The target was the integron cassette protein Hfx-Cass5 domain-containing protein from Gammaproteobacteria.

Target sequence: MEVIESVEILENGQLILVLASGGSPSYEHIYREAAEVKWDTNLKAFTSPPPREWSHSDWFHHIVKVAKNCSINLSLNSETIWVNIPNNVKEQMVAGKNT

Starting nanobody binder, numbered sequentially along the chain: EVQLVESGGGLVQPGGSLRLSCAASGFAISDYIMSWVRQAPGKGLEWIGRINSHGVTRYNPSLKSLVTISRDNSKNTLYLQMNSLRAEDTATYYCARISGSATYSGYYYLGAMDYWGQGTTVTVSS

In silico complex, binder last:
Amino acid sequence: MEVIESVEILENGQLILVLASGGSPSYEHIYREAAEVKWDTNLKAFTSPPPREWSHSDWFHHIVKVAKNCSINLSLNSETIWVNIPNNVKEQMVAGKNT
Amino acid sequence: EVQLVESGGGLVQPGGSLRLSCAASGFAISDYIMSWVRQAPGKGLEWIGRINSHGVTRYNPSLKSLVTISRDNSKNTLYLQMNSLRAEDTATYYCARISGSATYSGYYYLGAMDYWGQGTTVTVSS
Repeated sequence: MEVIESVEILENGQLILVLASGGSPSYEHIYREAAEVKWDTNLKAFTSPPPREWSHSDWFHHIVKVAKNCSINLSLNSETIWVNIPNNVKEQMVAGKNT
Repeated sequence: EVQLVESGGGLVQPGGSLRLSCAASGFAISDYIMSWVRQAPGKGLEWIGRINSHGVTRYNPSLKSLVTISRDNSKNTLYLQMNSLRAEDTATYYCARISGSATYSGYYYLGAMDYWGQGTTVTVSS
């Protein structure tokens, strides 16, 4: 179980999911499951590319699914920080339980 | 009543080191994500880093090699160790508490900060 500390949209449009644990030692091997989902060791976060056709909520659910396929269960809680995420997008991320 | 009081600022020579303190009251710092931010004269806010309730730190990549954030939960005090200081590090330094509430304000790495100290000024000058 990995608790998501924060969900953030960066200035360049990337979505990042920062892990409370820091992901020690590293989840860099996640690229083997899906090439456009990466682990950033400085941000201690799973990252999306800047979106083209997919929404940020689509990328959120994709990252969660990719992590799950690597046996990494990401979870949100009431203390999760949401940075630069509109309320309607946050609701889509929290409510959508895509497979 | 939540309060954050920074101390330890002052005049330091280039190449020197300084440790800033942030004494917290009204809450336990071990329960929150705590952050350091600085503002150089005439400049905007620059995020330095944060430490979460598990003790995990994250730093601004441009400052990562120069700073260390730590805390002493028994003293309810947050610390910022700065090394190899340069004139560009002259700034007012603030500690802040991060809330879990979402914001649209969008400063990269700044997060939602609900309580701030008044700041302590560091001047790096020969």

All structures and binding effects described here were computed, and would need confirming by experiment.

The first design changed A to W at position 102, in the binder's CDR3. The starting sequence, its parent, could not be placed reliably on the target, so A102 had no assignable contacts. Against the parent, predicted binding was weaker. The placement remained uncertain, though a bulky indole may have been hard to accommodate in this loop. A102 was kept.

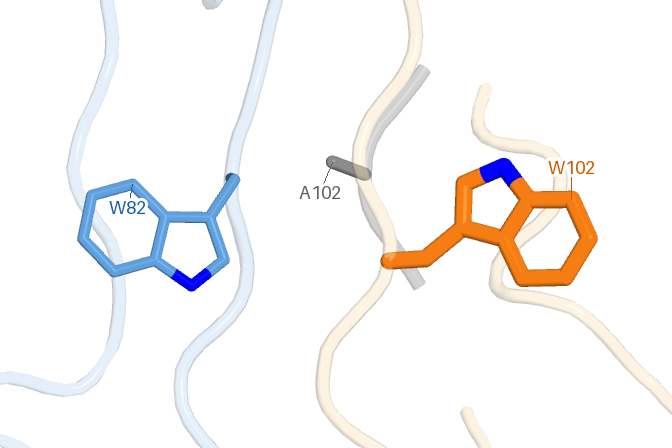
A to W at position 102, with the old side chain in gray, the new one in orange and target W82 in blue. Here and below, any dashes link polar atoms that lie close in one sampled model; a bond that most other predictions lack is treated as absent in the text.

The next substitution was H to M at position 54, in CDR2, where the histidine's contacts were likewise unknown. It was predicted to make the nanobody bind no differently. No dependable binding geometry emerged to interpret, and the parent stayed.

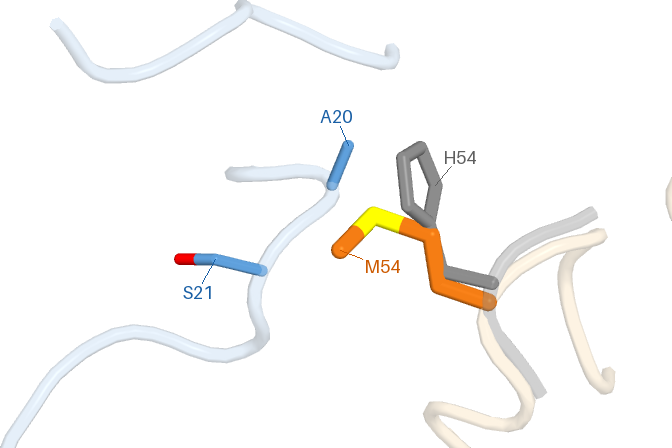
H to M at position 54, with target A20 and S21.

Returning to the CDR3 alanine, still without defined partners, another design changed A to G at position 102. On evaluation, this binder was expected to bind more strongly than the parent. The complex could now be modelled with some confidence, and G102 formed a backbone-to-backbone hydrogen bond with target W82, a strand residue. Having no side chain probably let the loop approach or bend as this pairing required, which would also fit tryptophan's poor showing. This design became the parent.

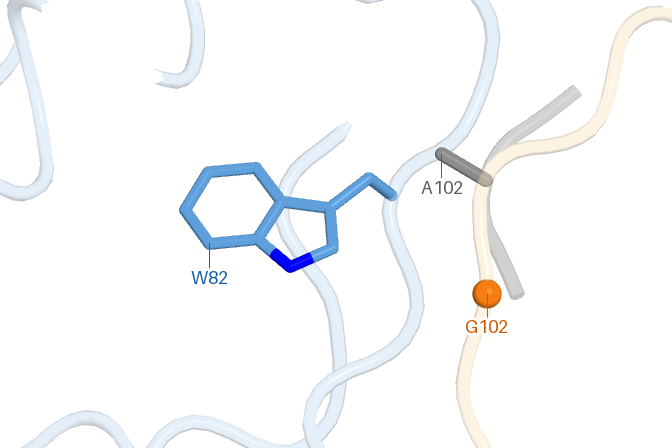
A to G at position 102, with target W82.

Next door, T to V at position 103 replaced a threonine that rested against target W82. Relative to the parent, computed binding was equivalent. Valine kept that contact and also reached target K90. The two side chains have similar branched shapes, so shape may have mattered more than the hydroxyl. T103 was retained.

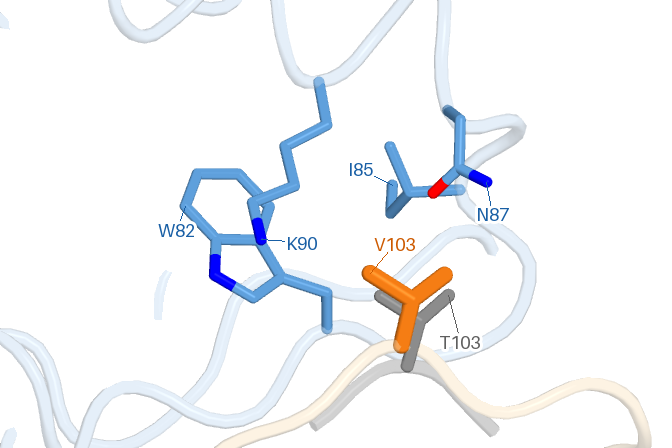
T to V at position 103, with target W82, I85, N87 and K90.

In CDR2, N to S at position 52 altered a residue that hydrogen-bonded to target E5 and to the backbone of target A20. The substitution made predicted binding far worse, and the nanobody no longer had a reliable placement. Serine was probably too short to bridge both partners as the amide had, and it was discarded.

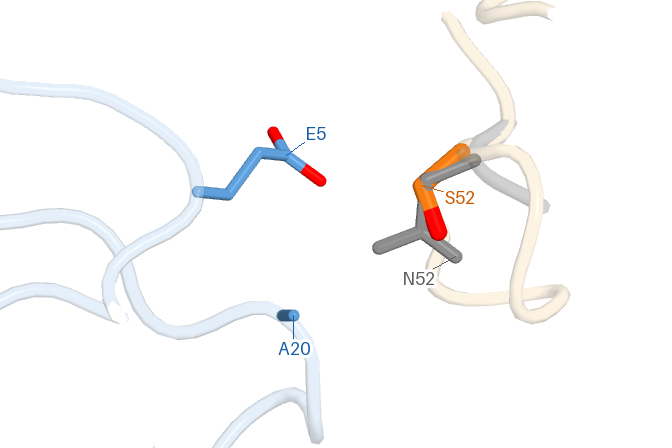
N to S at position 52, overlaid on the parent's pose, with target E5 and A20.

The substitution G to S at position 106 added a side chain to a CDR3 residue whose backbone hydrogen-bonded to target N84. This binder was predicted to bind about as strongly as the parent. Serine lacked that bond and only grazed target V83, suggesting that the bond was dispensable. The parent kept G106.

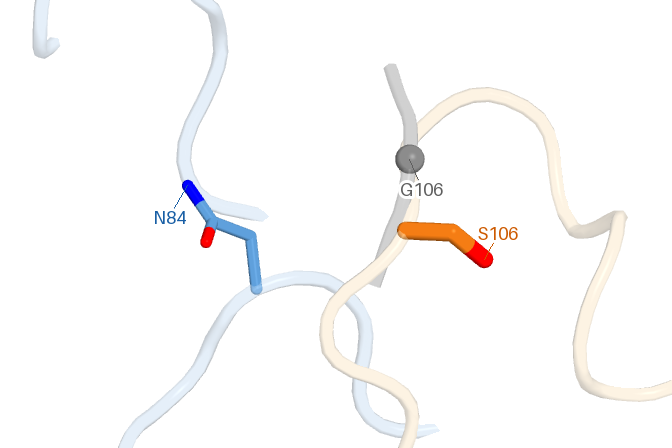
G to S at position 106, with target N84.

Another design changed H to F at position 54, where the histidine lay against target A20. Compared with the parent, modelled binding was about equal. Phenylalanine also covered A20, so either ring apparently served. Elsewhere, binder R50 lost its salt bridge to target E8, and binder T57 its backbone hydrogen bond to target K44, at no evident net cost. H54 stayed.

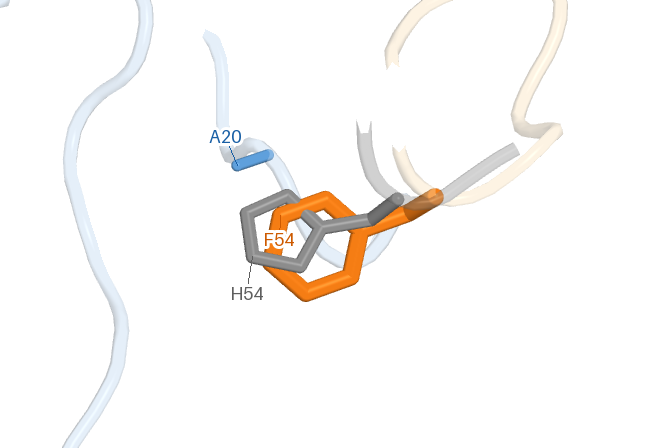
H to F at position 54, with target A20.

The substitution R to Y at position 58 removed a CDR2 arginine that formed a salt bridge with target E8, leaned on target V18 and L43, and hydrogen-bonded to the L43 backbone. It was predicted to make the nanobody bind far worse, and was dropped. No trustworthy arrangement remained to show why, although tyrosine's rigid ring may have held its hydroxyl somewhere unsuitable.

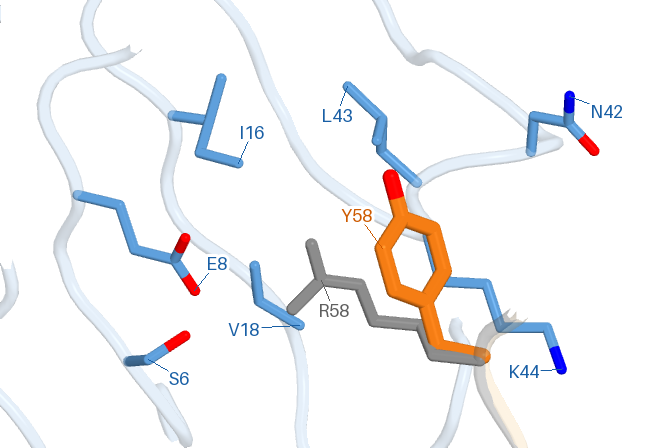
R to Y at position 58, overlaid on the parent's pose, with target S6, E8, I16, V18, N42, L43 and K44.

Changing R to D at position 58 reversed the charge of the same residue beside target E8, V18 and L43. This binder was computed to bind far more weakly than the parent, and could not be positioned with confidence. A short carboxylate would plausibly be repelled by E8 and offer little to nonpolar V18. The parent was unchanged.

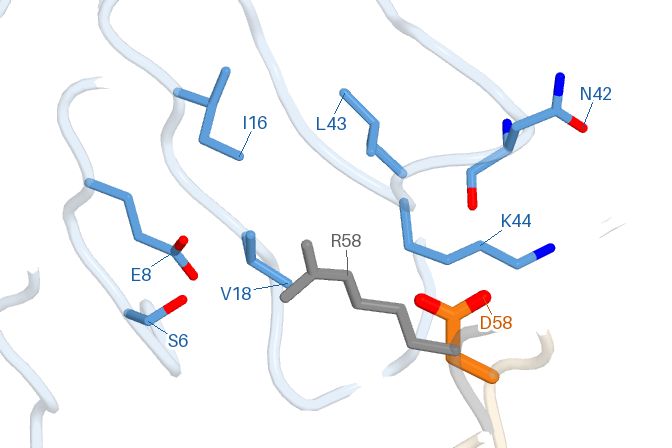
R to D at position 58, with target S6, E8, I16, V18, N42, L43 and K44.

With N to F at position 52, a ring replaced the amide linking target E5 and the A20 backbone. Against the parent, predicted binding was far weaker, again without a credible placement. Phenylalanine's side chain could supply neither hydrogen bond. Together with the serine result, this suggested a need for both the size and the polarity of N52, which was kept.

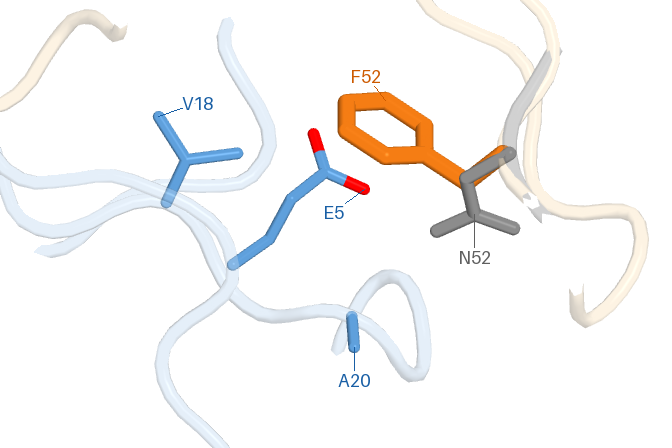
N to F at position 52, overlaid on the parent's pose, with target E5, V18 and A20.

In CDR3, S to K at position 101 replaced a serine that hydrogen-bonded to the backbone of target S78 and touched target E79. The substitution made essentially no difference to expected binding. Lysine lay against E79 without forming a salt bridge, and the bond to S78 disappeared. General attraction to the acidic neighbour may have offset that loss. S101 remained.

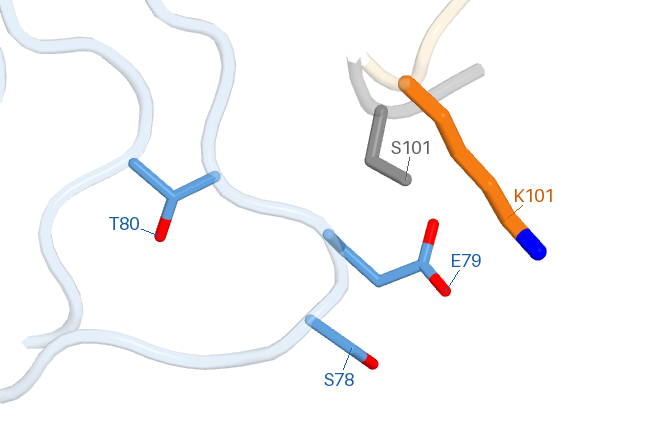
S to K at position 101, with target S78, E79 and T80.

The next design changed R to F at position 58, again replacing the arginine that engaged target E8, V18 and L43. This binder was predicted to bind far more strongly than the parent. Phenylalanine settled against target V18 and K44, while binder Y109 gained packing against target E5 and binder R50 lost its salt bridge to E8. The ring probably suited the nonpolar surface offered by valine and the hydrocarbon stem of lysine. Tyrosine differs only by a hydroxyl, which implicated that group in its very different result. F58 joined G102 in the new parent.

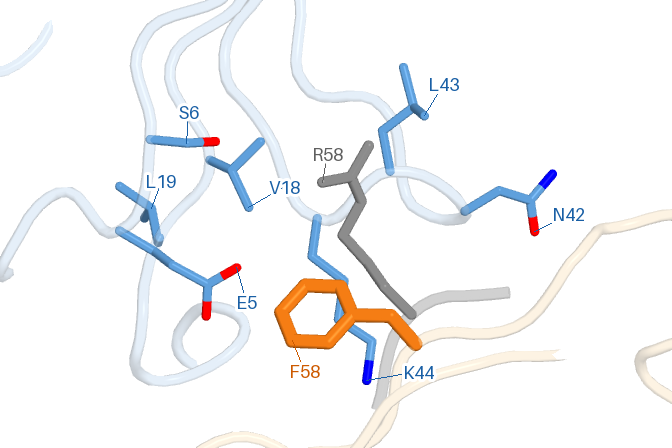
R to F at position 58, with target E5, S6, V18, L19, N42, L43 and K44.

In CDR1, I to L at position 33 moved the branch point of a side chain that pressed against target E5. Relative to the parent, computed binding was far weaker. Leucine still touched E5, so the contacts did not explain the loss. I33 was retained.

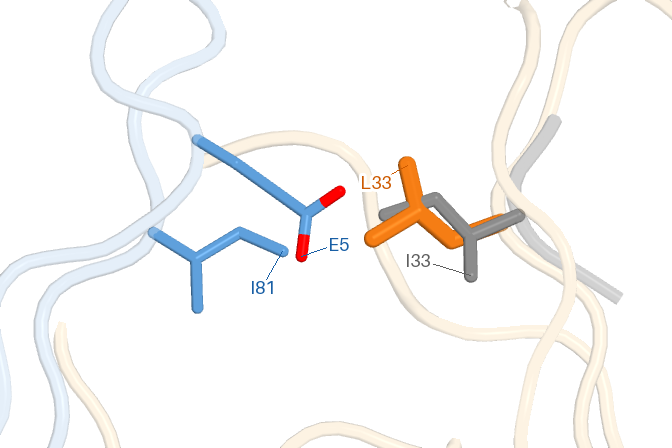
I to L at position 33, with target E5 and I81.

The substitution Y to N at position 109 shortened a CDR3 residue that hydrogen-bonded to target E5 and S6 and packed against both, as well as target I81 and V83. It made predicted binding far worse and left the complex without a dependable geometry. Asparagine presumably lacked the reach and ring surface to join these polar and nonpolar patches. Y109 stayed.

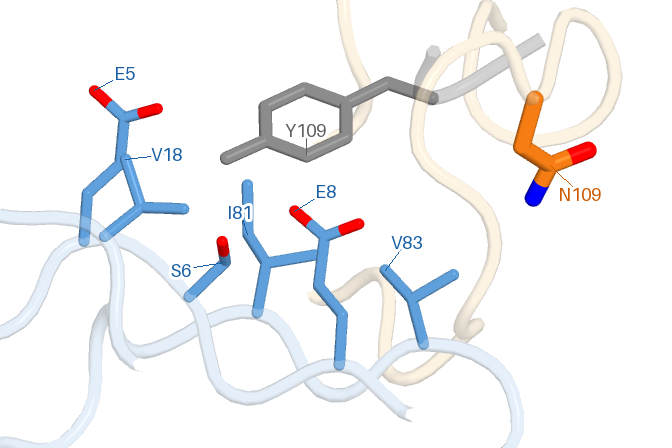
Y to N at position 109, overlaid on the parent's pose, with target E5, S6, E8, V18, I81 and V83.

The substitution G to S at position 106 then recurred, now alongside F58, with the glycine backbone still bonded to target N84. This binder was expected to bind more strongly than the parent. Serine again only brushed target V83, but binder Y107 gained hydrogen bonds to the backbones of target I9 and E11. Binder V56 also met target K44, while binder T57 lost its bond to that residue. The benefit was probably indirect, with serine favouring a loop shape that positioned Y107. A substitution that had been neutral with R58 thus helped with F58, and this design became the parent.

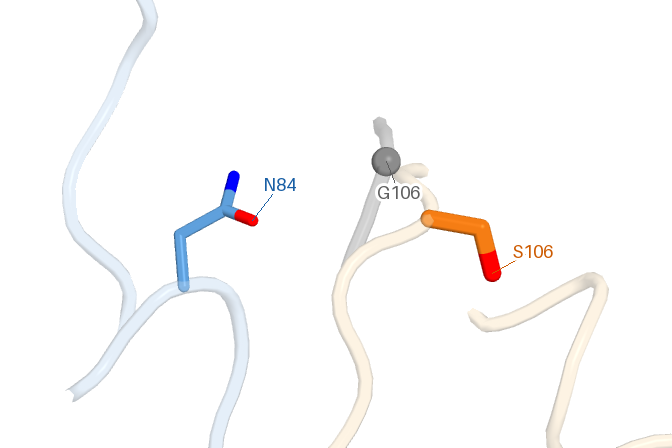
G to S at position 106, with target N84.

Changing H to Y at position 54 enlarged the ring that rested on target A20. Compared with the parent, modelled binding was weaker. Tyrosine maintained that contact, but binder Y107 lost its packing against target V83. The longer side chain may have shifted how the nanobody sat, and H54 was kept.

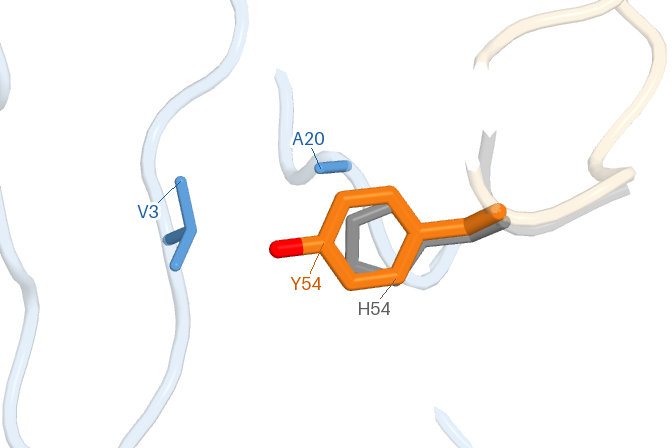
H to Y at position 54, with target V3 and A20.

The substitution M to I at position 113 involved a CDR3 residue with no persistent target contact. It was predicted to make the nanobody bind worse. Isoleucine made no lasting contact either, yet binder Y107 lost its hold on target I9 and V83, and binder Y109 its packing against target E5. New hydrogen bonds from binder T57 to target K44 and from Y109 to target E8 apparently did not compensate. M113 probably supported the loop's shape, and was retained.

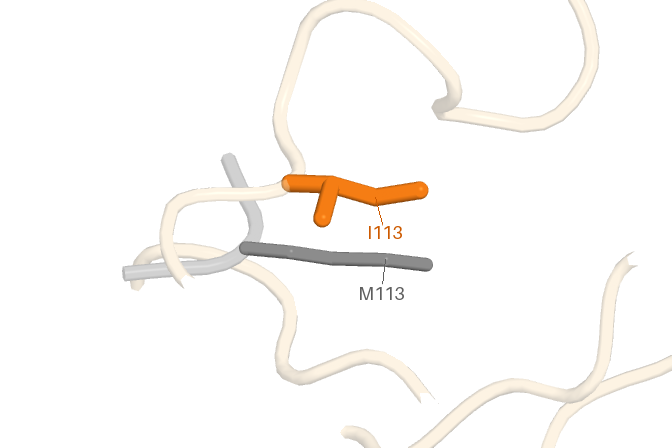
M to I at position 113, with no target residue near enough to draw.

With Y to G at position 108, a ring that made no consistent contact with the target was removed from CDR3. This binder was computed to bind more weakly than the parent. Glycine likewise had no steady partner, but binder T103 parted from target W82, and binder Y107 from target I9 and L10. Binder V56 and T57 gained contacts with target G22 and K44, respectively. Glycine may have loosened the loop, and it was not carried forward.

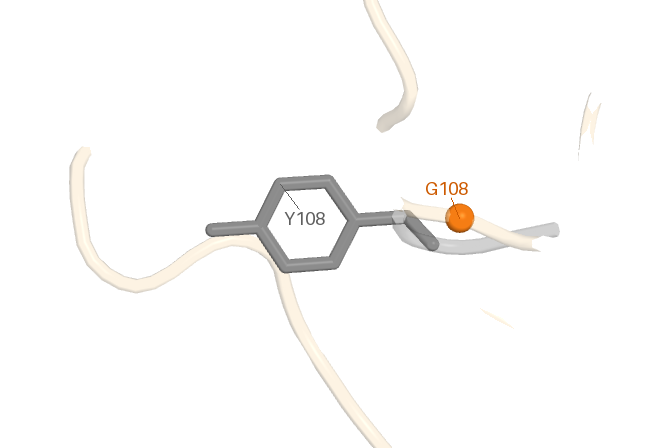
Y to G at position 108, with no target residue near enough to draw.

The substitution S to T at position 101 added a methyl group to a serine that now only skimmed target S78, E79 and T80. Against the parent, predicted binding was weaker. Threonine grazed S78 alone, and binder Y107 lost contact with target V83. Since lysine had been tolerated in an earlier parent, branching near the backbone was a likelier cause than size. S101 stayed.

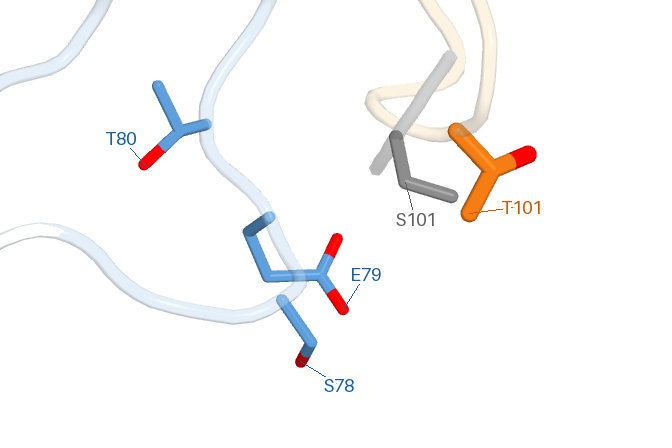
S to T at position 101, with target S78, E79 and T80.

The best design overall combined R to F at position 58, A to G at position 102 and G to S at position 106. It was predicted to bind far more strongly than the starting nanobody, with moderate confidence in the modelled interface.

Final sequence: EVQLVESGGGLVQPGGSLRLSCAASGFAISDYIMSWVRQAPGKGLEWIGRINSHGVTFYNPSLKSLVTISRDNSKNTLYLQMNSLRAEDTATYYCARISGSGTYSSYYYLGAMDYWGQGTTVTVSS

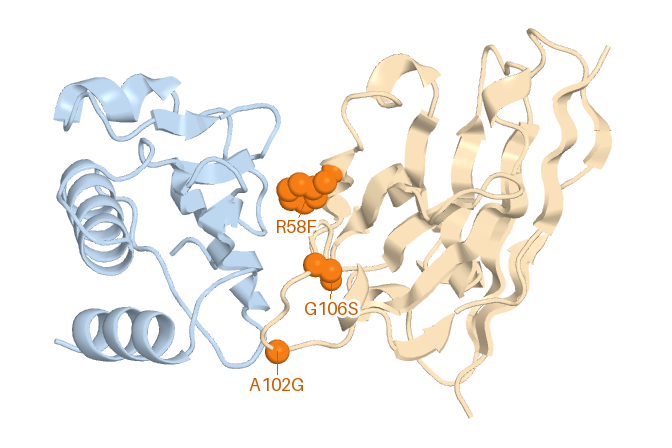
The whole final complex, with the target in pale blue, the binder in pale orange and side chains that differ from the start as orange spheres.

For this target, the predictions favoured a binder that surrounded target E5 with complementary groups: isoleucine at position 33, a salt-bridging arginine at 50, an asparagine amide at 52, and a tyrosine at 109 that also covered target I81 and V83. They preferred phenylalanine at position 58 against target V18 and K44, while histidine sufficed at 54 against target A20. In CDR3, they favoured glycine at 102, with the backbones of G102 and Y104 pairing along target W82 and N84. Once F58 was present, they also favoured serine at 106, beside a Y107 that reached the target backbone at I9 and E11.

The predictions argued against bulk at binder position 102, leucine at 33, serine or phenylalanine at 52, tyrosine at 54, tyrosine or aspartate at 58, and asparagine at 109. They also favoured keeping S101, Y108 and M113, which touched the target little or not at all but probably helped hold CDR3 in shape.